# Mutating a nanobody against a Streptomyces recombinase family protein

The target is a recombinase family protein from Streptomyces, possibly a single domain of it.

Target sequence: MTEQVHGYMRAYPGTPDDEIEADQERMRAWAVGRGWELVEVHEETAEGSLAALDELVEALGRTGARSVLVPSFQHLGTNLVLQAHLVDHLLWTRGAEVHSVGAPR

Starting nanobody, numbered sequentially along the chain: QVKLQESGGGLVQPGESLTLSCAVSVRDAFIVRMGWYRQAPGKQREMVASIGFGGDTNYLDSVKGRFTVSRDNTKNTVKLQMNSLKPEDTAIYYCNAKAIYADELYDYWGQGTQVTVSS

Predicted structure:
Amino acid sequence: MTEQVHGYMRAYPGTPDDEIEADQERMRAWAVGRGWELVEVHEETAEGSLAALDELVEALGRTGARSVLVPSFQHLGTNLVLQAHLVDHLLWTRGAEVHSVGAPR
Amino acid sequence: QVKLQESGGGLVQPGESLTLSCAVSVRDAFIVRMGWYRQAPGKQREMVASIGFGGDTNYLDSVKGRFTVSRDNTKNTVKLQMNSLKPEDTAIYYCNAKAIYADELYDYWGQGTQVTVSS
């Protein structure tokens, strides 16, 4: 069975379209490279909104997916404390682990 | 980096208590959640208890009410108080930390400590 994964990213007004498309493609390529299915990418389109995060949590409950992709952890927040809160929230509520696809290892 | 070292395992009788302790050393990482896992012979490793950096706890259903996980940030330790121990609690217990390091989430593990509850 193919493992299912969800994506989460920021796509605020003013972000260049090619940057958004590159982030989407990196997440898709990361999933394909592991034989995983990227079923949905949830995009925050307004600064200060958590609407897409709420959608992600609900979608994880529906699909049972245990993995979330982000372009980098900065898409979760501007500092480590905020990043840790959101990472822990996904772990605690859905058992879902976050993977960064943006930076080469 | 995160380094973990467990202590406190041993052999006890049913109904007795044990306290496991995990010494934590952290450098260049942010710990998101810590916990205790166990693995009995022939079985998969399972989460027993975890605690987030904000204090939220989670427990395996079969240990709720008997086990308590806690953190002491001043001593950089995580403890598991195990009360009313049963033979089915026999396993190697591992300390675990999930931490953000270099834009990625990693799991760190201790070496394990044996807990044996006589049948």

Every structure and binding outcome described here comes from computation, and none from experiment.

(1) The first candidate has serine in place of Leu105, a CDR3 residue of the binder that rests against the target's Val87. It ranks worse than the starting design and is dropped. The serine touches the target's Phe73 instead of Val87, and the binder's Phe53 loses the target's Ala84. A small polar side chain probably covers this hydrophobic surface less well than leucine.

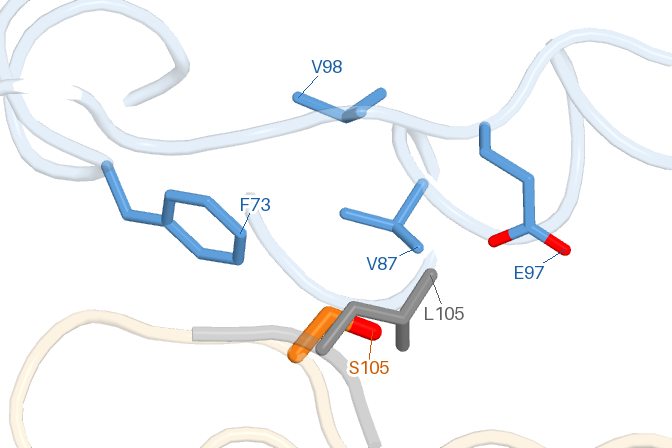
Serine in place of Leu105 near the target's Phe73 and Val87, with the old side chain gray, the new one orange and target residues blue. Dashes in these pictures mark polar contacts in a single prediction; the discussion ignores those that don't recur across predictions.

(2) Returning to the start, this candidate has isoleucine in place of Ala29 (CDR1), arginine in place of Asp56 (CDR2) and arginine in place of Tyr101 (CDR3). Asp56 grazes the target's Trp92, while the others make no lasting contact. Computed binding goes up, and all three mutations are kept. Arg56 lies against Trp92, and the binder's Thr57 gains a backbone hydrogen bond to the same residue. Arginine stacks well on aromatic rings, a plausible reason for the gain, although the mutations at 29 and 101 may contribute without touching the target.

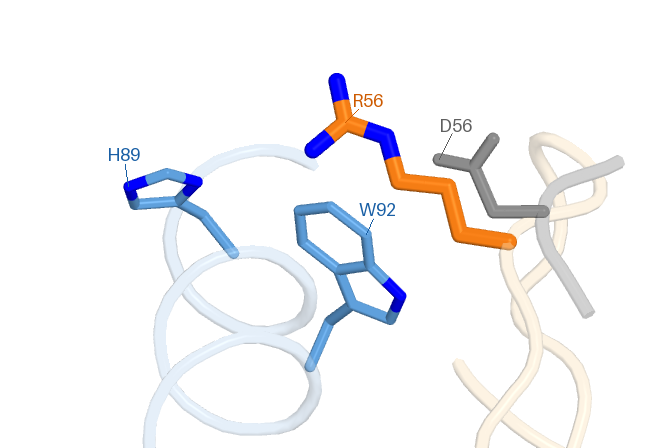
Arginine in place of Asp56, with the target's His89 and Trp92.

(3) Next comes glycine in place of Ala102, a CDR3 residue with no stable target contact. The candidate comes out ahead in the prediction and becomes the best design so far. The glycine makes no stable contact either, so contacts do not explain the result. Its backbone freedom may help the loop settle.

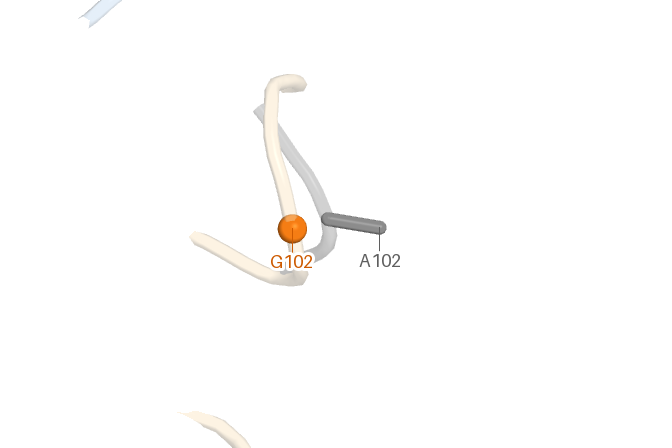
Glycine in place of Ala102, with no target residue near enough to be drawn.

(4) This candidate carries lysine in place of Arg33 (CDR1) and tyrosine in place of Asp103 (CDR3). Arg33 forms a salt bridge with the target's Asp88 and touches Leu91 and Trp92. Asp103 sits against the target's Ser72 and Phe73, hydrogen bonding to the Phe73 backbone and to Ser100. The predicted effect is strongly negative, and the candidate is discarded. It cannot be placed reliably on the target. Lysine keeps the charge but lacks arginine's flat head, and tyrosine is unlikely to reproduce the carboxylate's hydrogen bonds, so either could be responsible.

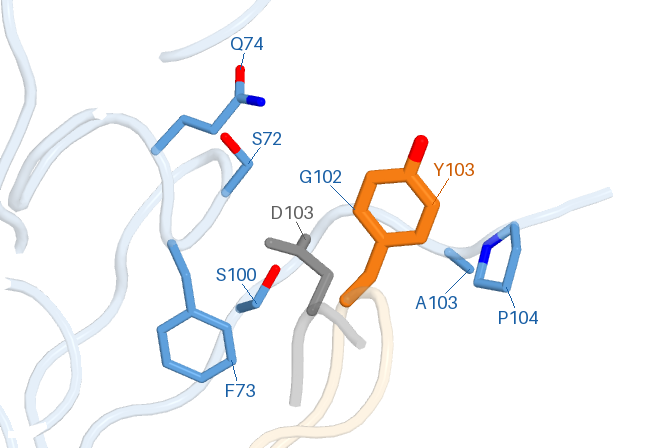
Tyrosine in place of Asp103, with target residues including Ser72, Phe73, Gln74 and Ser100.

(5) Here the binder receives leucine in place of Phe30 (CDR1), leucine in place of Thr57 and asparagine in place of Lys98 (CDR3). On the target, Phe30 covers Leu80 and Ala84, the Thr57 backbone bonds to Trp92, and Lys98 lies along Leu91 while pairing with Glu97. The candidate ranks far worse and is set aside. Its position on the target is uncertain. Asparagine cannot form the salt bridge and leucine offers less surface than phenylalanine, but the share of each mutation is unknown.

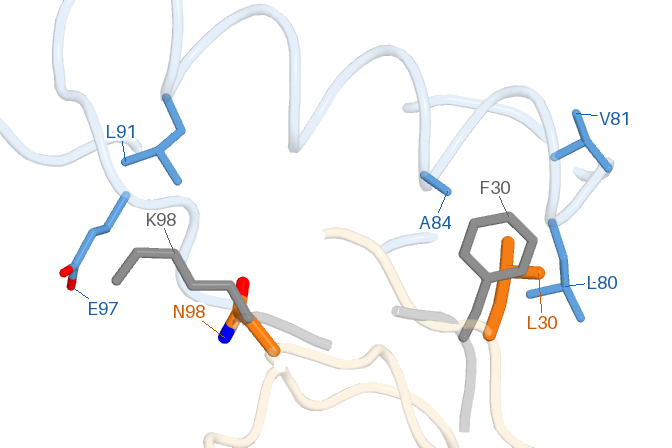
Leucine in place of Phe30 and asparagine in place of Lys98, with the target's Leu80, Ala84, Leu91 and Glu97.

(6) The mutations are asparagine in place of Arg33, asparagine in place of Arg56 and tryptophan in place of Asp103. In the best design so far, both arginines pair with the target's Asp88 and touch Trp92, while Asp103 bonds to the target's Phe73 and Ser100. Computed binding goes down sharply, and nothing is retained. No dependable binding geometry emerges. Removing the positive charges around Asp88 and crowding the aspartate's polar site are both plausible causes.

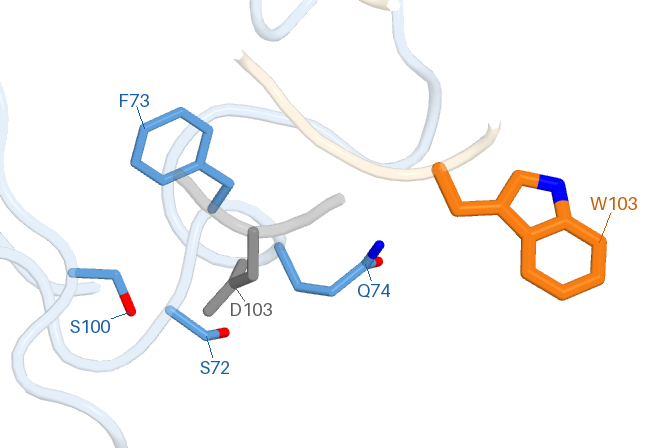
Tryptophan in place of Asp103, overlaid on the earlier design's pose beside the target's Ser72, Phe73 and Ser100.

(7) This candidate has leucine in place of Val32 (CDR1) and threonine in place of Phe53 (CDR2). Both original residues meet a target helix, Val32 at Ala84, Val87 and Asp88, and Phe53 at Ala84 and His85. It comes out far behind in the prediction and is rejected. The model finds no convincing complex. Leucine may be too long for the valine's space, or threonine too small to replace the ring.

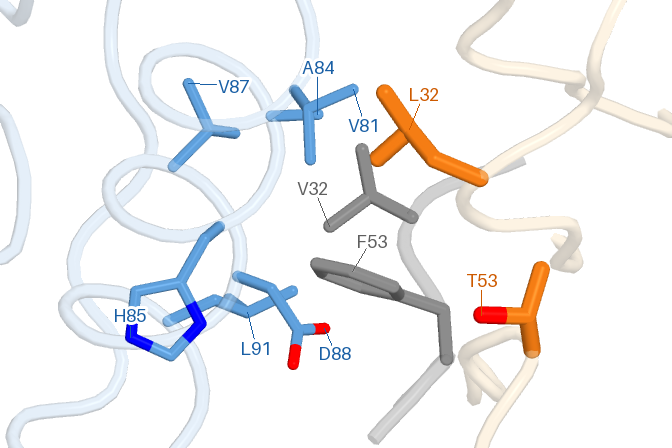
Leucine in place of Val32 and threonine in place of Phe53, with the target's Ala84, His85, Val87 and Asp88.

(8) CDR3 now takes alanine in place of Gly102, leucine in place of Tyr106 and serine in place of Asp107. Gly102 and Tyr106 have no lasting target contact, while Asp107 lies near the target's similarly charged Glu97. The ranking is essentially unchanged, so the best design so far stands. None of the new residues holds a contact, but the charge repulsion disappears and the binder's Ile100 reaches the target's Val87. Restoring the alanine that candidate 3 replaced may cancel a benefit from these changes.

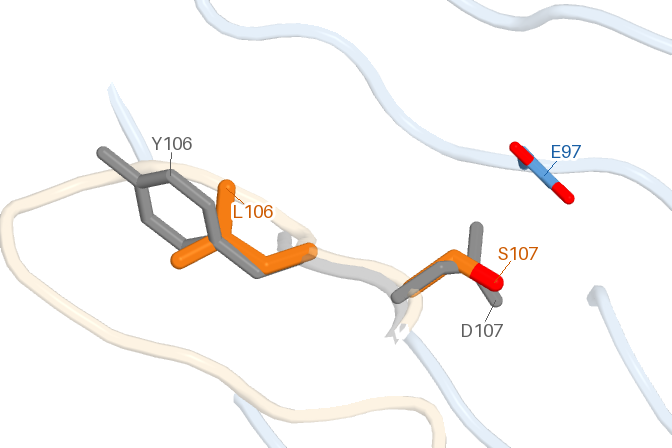
Serine in place of Asp107 and leucine in place of Tyr106, with the target's Glu97.

(9) The next candidate combines aspartate in place of Phe53 with phenylalanine in place of Leu105. Phe53 rests on the target's Ala84 and His85, and Leu105 by now spans its Phe73, Val87 and Glu97. The predicted effect is large and negative, and both mutations are dropped. Asp53 makes no lasting contact, Phe105 retains only Val87, and the binder's Asp103 stops packing against Phe73. The aspartate probably leaves the helix uncovered, while the new ring may disturb CDR3.

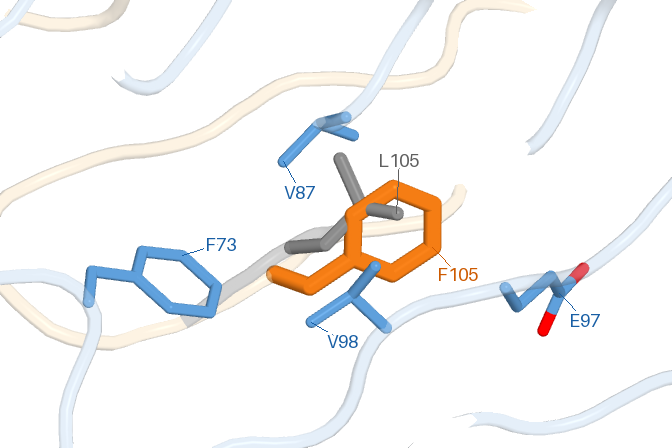
Phenylalanine in place of Leu105, with the target's Phe73, Val87, Glu97 and Val98.

(10) Phenylalanine in place of Leu105 is now paired with tyrosine in place of Phe53, so the same target contacts are at stake. This candidate ranks worse and is not kept. Tyr53 holds neither Ala84 nor His85, and Phe105 touches Val87 and Glu97 but not Phe73. The binder's Asp103 trades its packing against Phe73 for packing against the target's Ser100. The loss is smaller than in candidate 9, which differs only at position 53, suggesting that an uncharged ring suits that position better than a carboxylate.

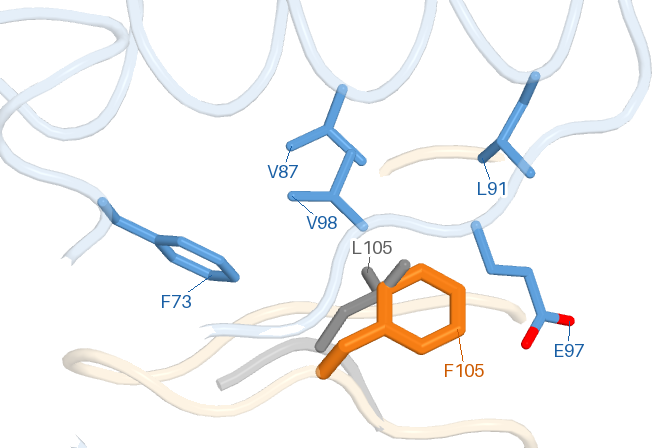
Phenylalanine in place of Leu105, with target residues including Phe73, Val87, Leu91 and Glu97.

(11) This candidate has phenylalanine in place of Asn58 (CDR2) and leucine in place of Ile100 (CDR3). Asn58 hydrogen bonds to the backbone of the target's Trp92, and Ile100 nestles among its Phe73, Leu80, Gln83 and Ala84. Computed binding goes down markedly, and the pair is discarded. Leu100 keeps the same partners, but Phe58 holds no contact. The binder's Arg33 also loses Leu91, and its Asp103 no longer packs against Phe73. The missing hydrogen bond is a likely cause, though leucine's different branching could also shift the loops.

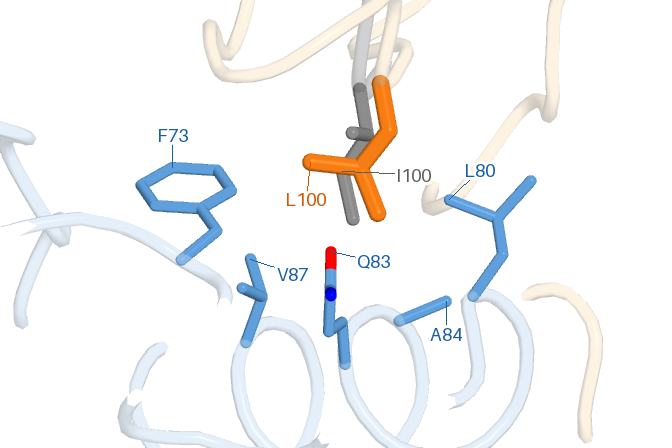
Leucine in place of Ile100, with the target's Phe73, Leu80, Gln83, Ala84 and Val87.

(12) The binder next carries tyrosine in place of Phe30, lysine in place of Gly52 (CDR2) and histidine in place of Phe53. The phenylalanines cover the target's Leu80, Ala84 and His85, and Gly52 brushes Asp88. The candidate falls far behind in the prediction and is abandoned. Its docking is too uncertain to assign contacts. More polar rings may suit this largely hydrophobic face poorly, and there may be no room for lysine.

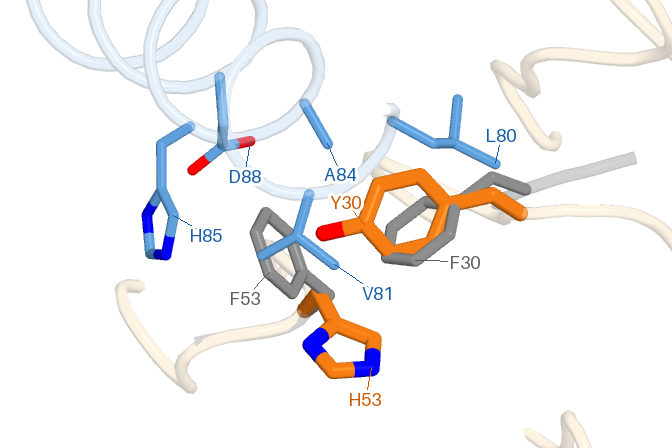
Tyrosine in place of Phe30 and histidine in place of Phe53, overlaid on the earlier design's pose with the target's Leu80, Ala84 and His85.

(13) Here leucine in place of Tyr106 and serine in place of Asp107 are tested with Gly102 retained. Tyr106 has no stable contact, and Asp107 sits near the target's Glu97. The predicted effect is positive, and this becomes the best design so far. Neither new residue holds a contact, but the binder's Ile100 again reaches the target's Val87. Relief of charge repulsion is a reasonable explanation, although the two mutations are never separated. Candidate 8 differs only in having Ala102, which reinforces the case for glycine there.

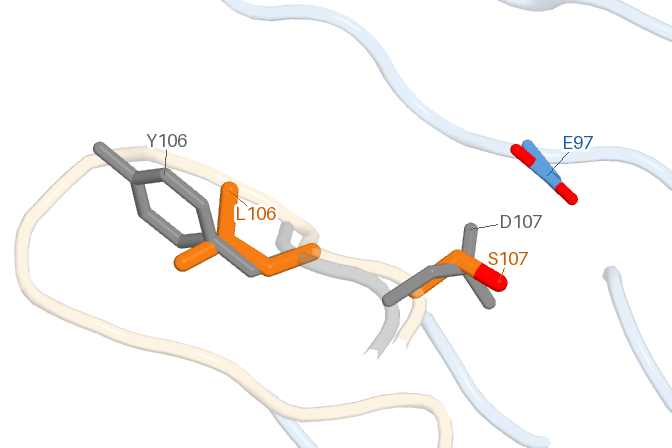
Serine in place of Asp107 and leucine in place of Tyr106, beside the target's Glu97.

(14) This candidate introduces aspartate in place of Phe53 and valine in place of Lys98. Phe53 contacts the target's Ala84 and His85, and Lys98 its Leu91 and Glu97. It ranks much worse, and neither mutation is kept. The prediction gives no trustworthy arrangement of the two proteins. Valine cannot pair with Glu97, and aspartate replaces a hydrophobic ring with a negative charge near the target's Asp88, so both may contribute.

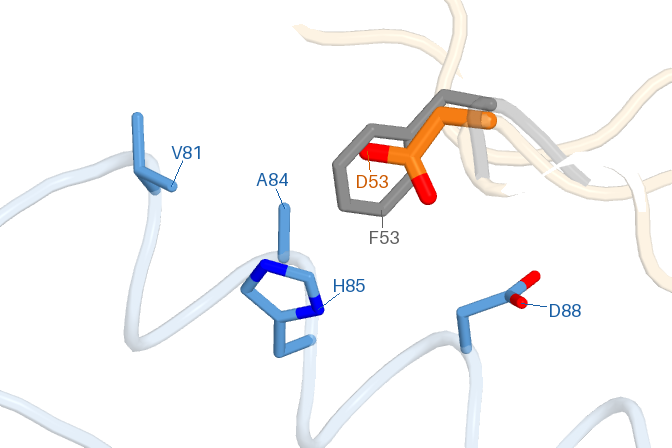
Aspartate in place of Phe53, overlaid on the earlier design's pose with the target's Val81, Ala84, His85 and Asp88.

(15) CDR3 is given alanine in place of Gly102, tryptophan in place of Leu105 and tyrosine in place of Leu106. Gly102 now skims the target's Phe73, Leu105 touches its Val87 and Glu97, and Leu106 has no lasting contact. Computed binding goes down steeply, and the candidate is dropped. No reliable complex is obtained. Tryptophan may be too bulky for the leucine's site, but the other mutations also undo parts of earlier improved designs.

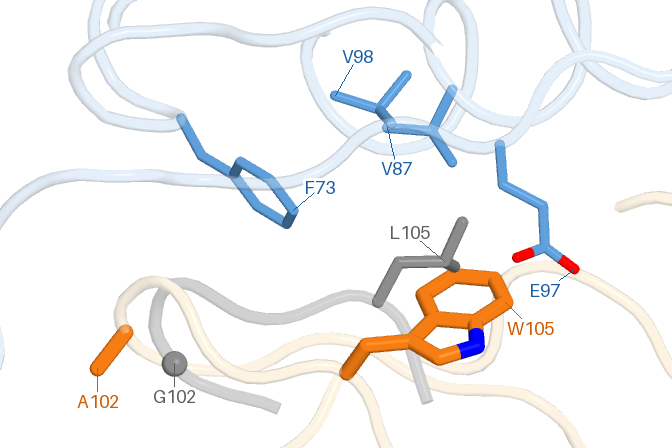
Tryptophan in place of Leu105 and alanine in place of Gly102, with the target's Phe73, Val87, Glu97 and Val98.

(16) This candidate has glutamine in place of Phe30, glutamine in place of Val32 and phenylalanine in place of Asp103. The CDR1 residues cover the target's helix between Leu80 and Asp88, and Asp103 hydrogen bonds to the target's Phe73 and Ser100. The predicted effect is severely negative, so it is rejected. Its placement is unresolved. Polar groups now face a mostly hydrophobic patch and a nonpolar ring faces hydrogen bond partners, and either mismatch could explain the loss.

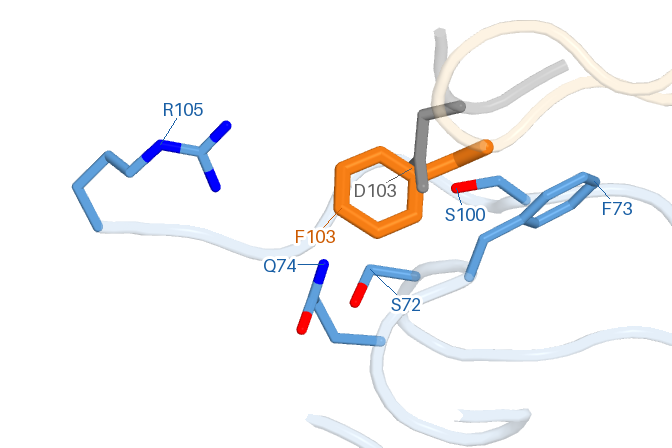
Phenylalanine in place of Asp103, overlaid on the earlier design's pose with the target's Ser72, Phe73, Ser100 and Arg105.

(17) The mutations here are leucine in place of Phe30, alanine in place of Gly52 and arginine in place of Lys98. On the target, Phe30 meets Leu80 and Ala84, Gly52 grazes Asp88, and Lys98 engages Leu91 and Glu97. The candidate comes out far behind in the prediction and is set aside. Leu30 keeps its partners and adds Val81, Ala52 still grazes Asp88, and Arg98 keeps the salt bridge but loses Leu91. The binder's Arg33 also loses Leu91, its Phe53 slides from Ala84 and His85 to Val81, and its Leu105 picks up Phe73. Together, these conservative mutations appear to shift the binder along the helix.

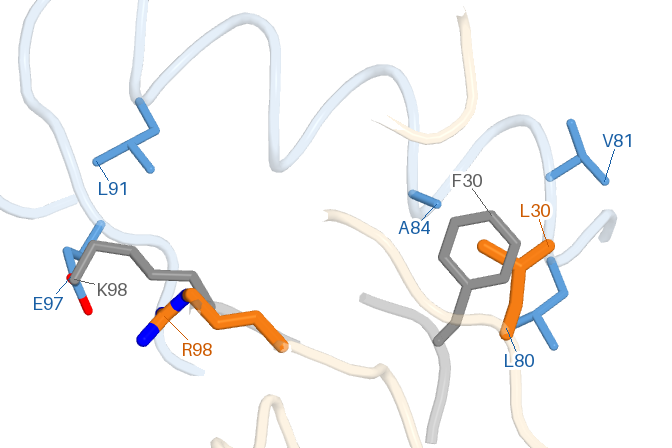
Leucine in place of Phe30 and arginine in place of Lys98, with the target's Leu80, Val81, Ala84, Leu91 and Glu97.

(18) This candidate carries methionine in place of Arg56, tryptophan in place of Ile100 and glutamate in place of Asp103. Arg56 lies on the target's Trp92, Ile100 fills the hollow between its Phe73 and the helix, and Asp103 bonds to its Phe73 and Ser100. It ranks far worse and is discarded. The model cannot dock it with confidence. Tryptophan may overfill the hollow, glutamate may overshoot the hydrogen bond partners, and methionine lacks arginine's charge, but their effects cannot be separated.

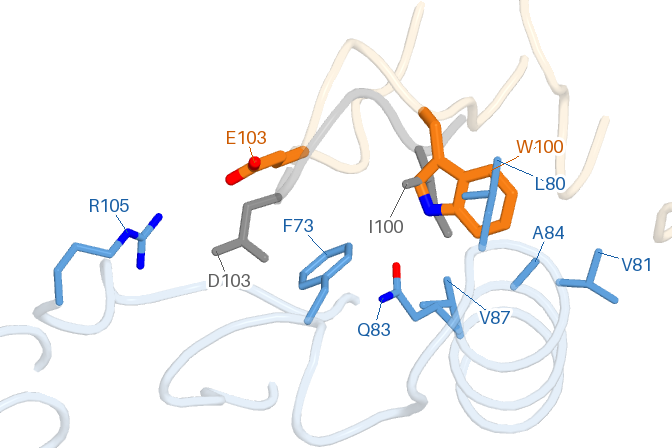
Glutamate in place of Asp103 and tryptophan in place of Ile100, overlaid on the earlier design's pose with the target's Phe73, Leu80, Gln83 and Val87.

The best design overall is candidate 13, which ranks far better than the start and has a confidently predicted interface. It carries Ile29, Arg56, Arg101, Gly102, Leu106 and Ser107.

Final sequence: QVKLQESGGGLVQPGESLTLSCAVSVRDIFIVRMGWYRQAPGKQREMVASIGFGGRTNYLDSVKGRFTVSRDNTKNTVKLQMNSLKPEDTAIYYCNAKAIRGDELLSYWGQGTQVTVSS

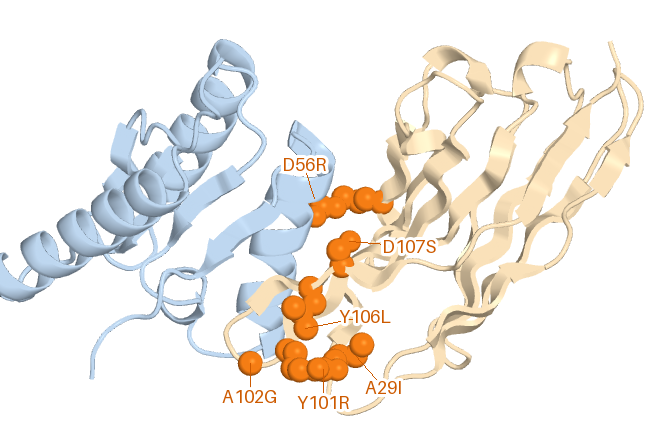
The final complex, with the target pale blue, the binder pale orange and the side chains that differ from the start as orange spheres.

The predictions favor a binder that covers the target's helical face from Leu80 to Val87, and the neighboring Phe73, with closely fitted hydrophobic side chains. These are the binder's Phe30, Val32, Phe53, Ile100 and Leu105. Polar anchors surround them. The binder's Arg33 pairs with the target's Asp88, and its Lys98 pairs with Glu97, with both also lying against Leu91. Its Asp103 supplies a short carboxylate for the target's Phe73 backbone and Ser100. The target's Trp92 is met by Arg33 and Arg56, and by hydrogen bonds from the Thr57 backbone and Asn58.

The predictions also favor glycine at binder position 102 and appear to prefer a neutral residue at 107, near the target's Glu97. They disfavor designs that put polar or bulkier side chains on the hydrophobic face, replace the charged anchors or enlarge Gly52. Most of these mutations are tested only in combination, so their individual costs remain uncertain. The predicted gains all come from changing peripheral positions while leaving the central contacts intact.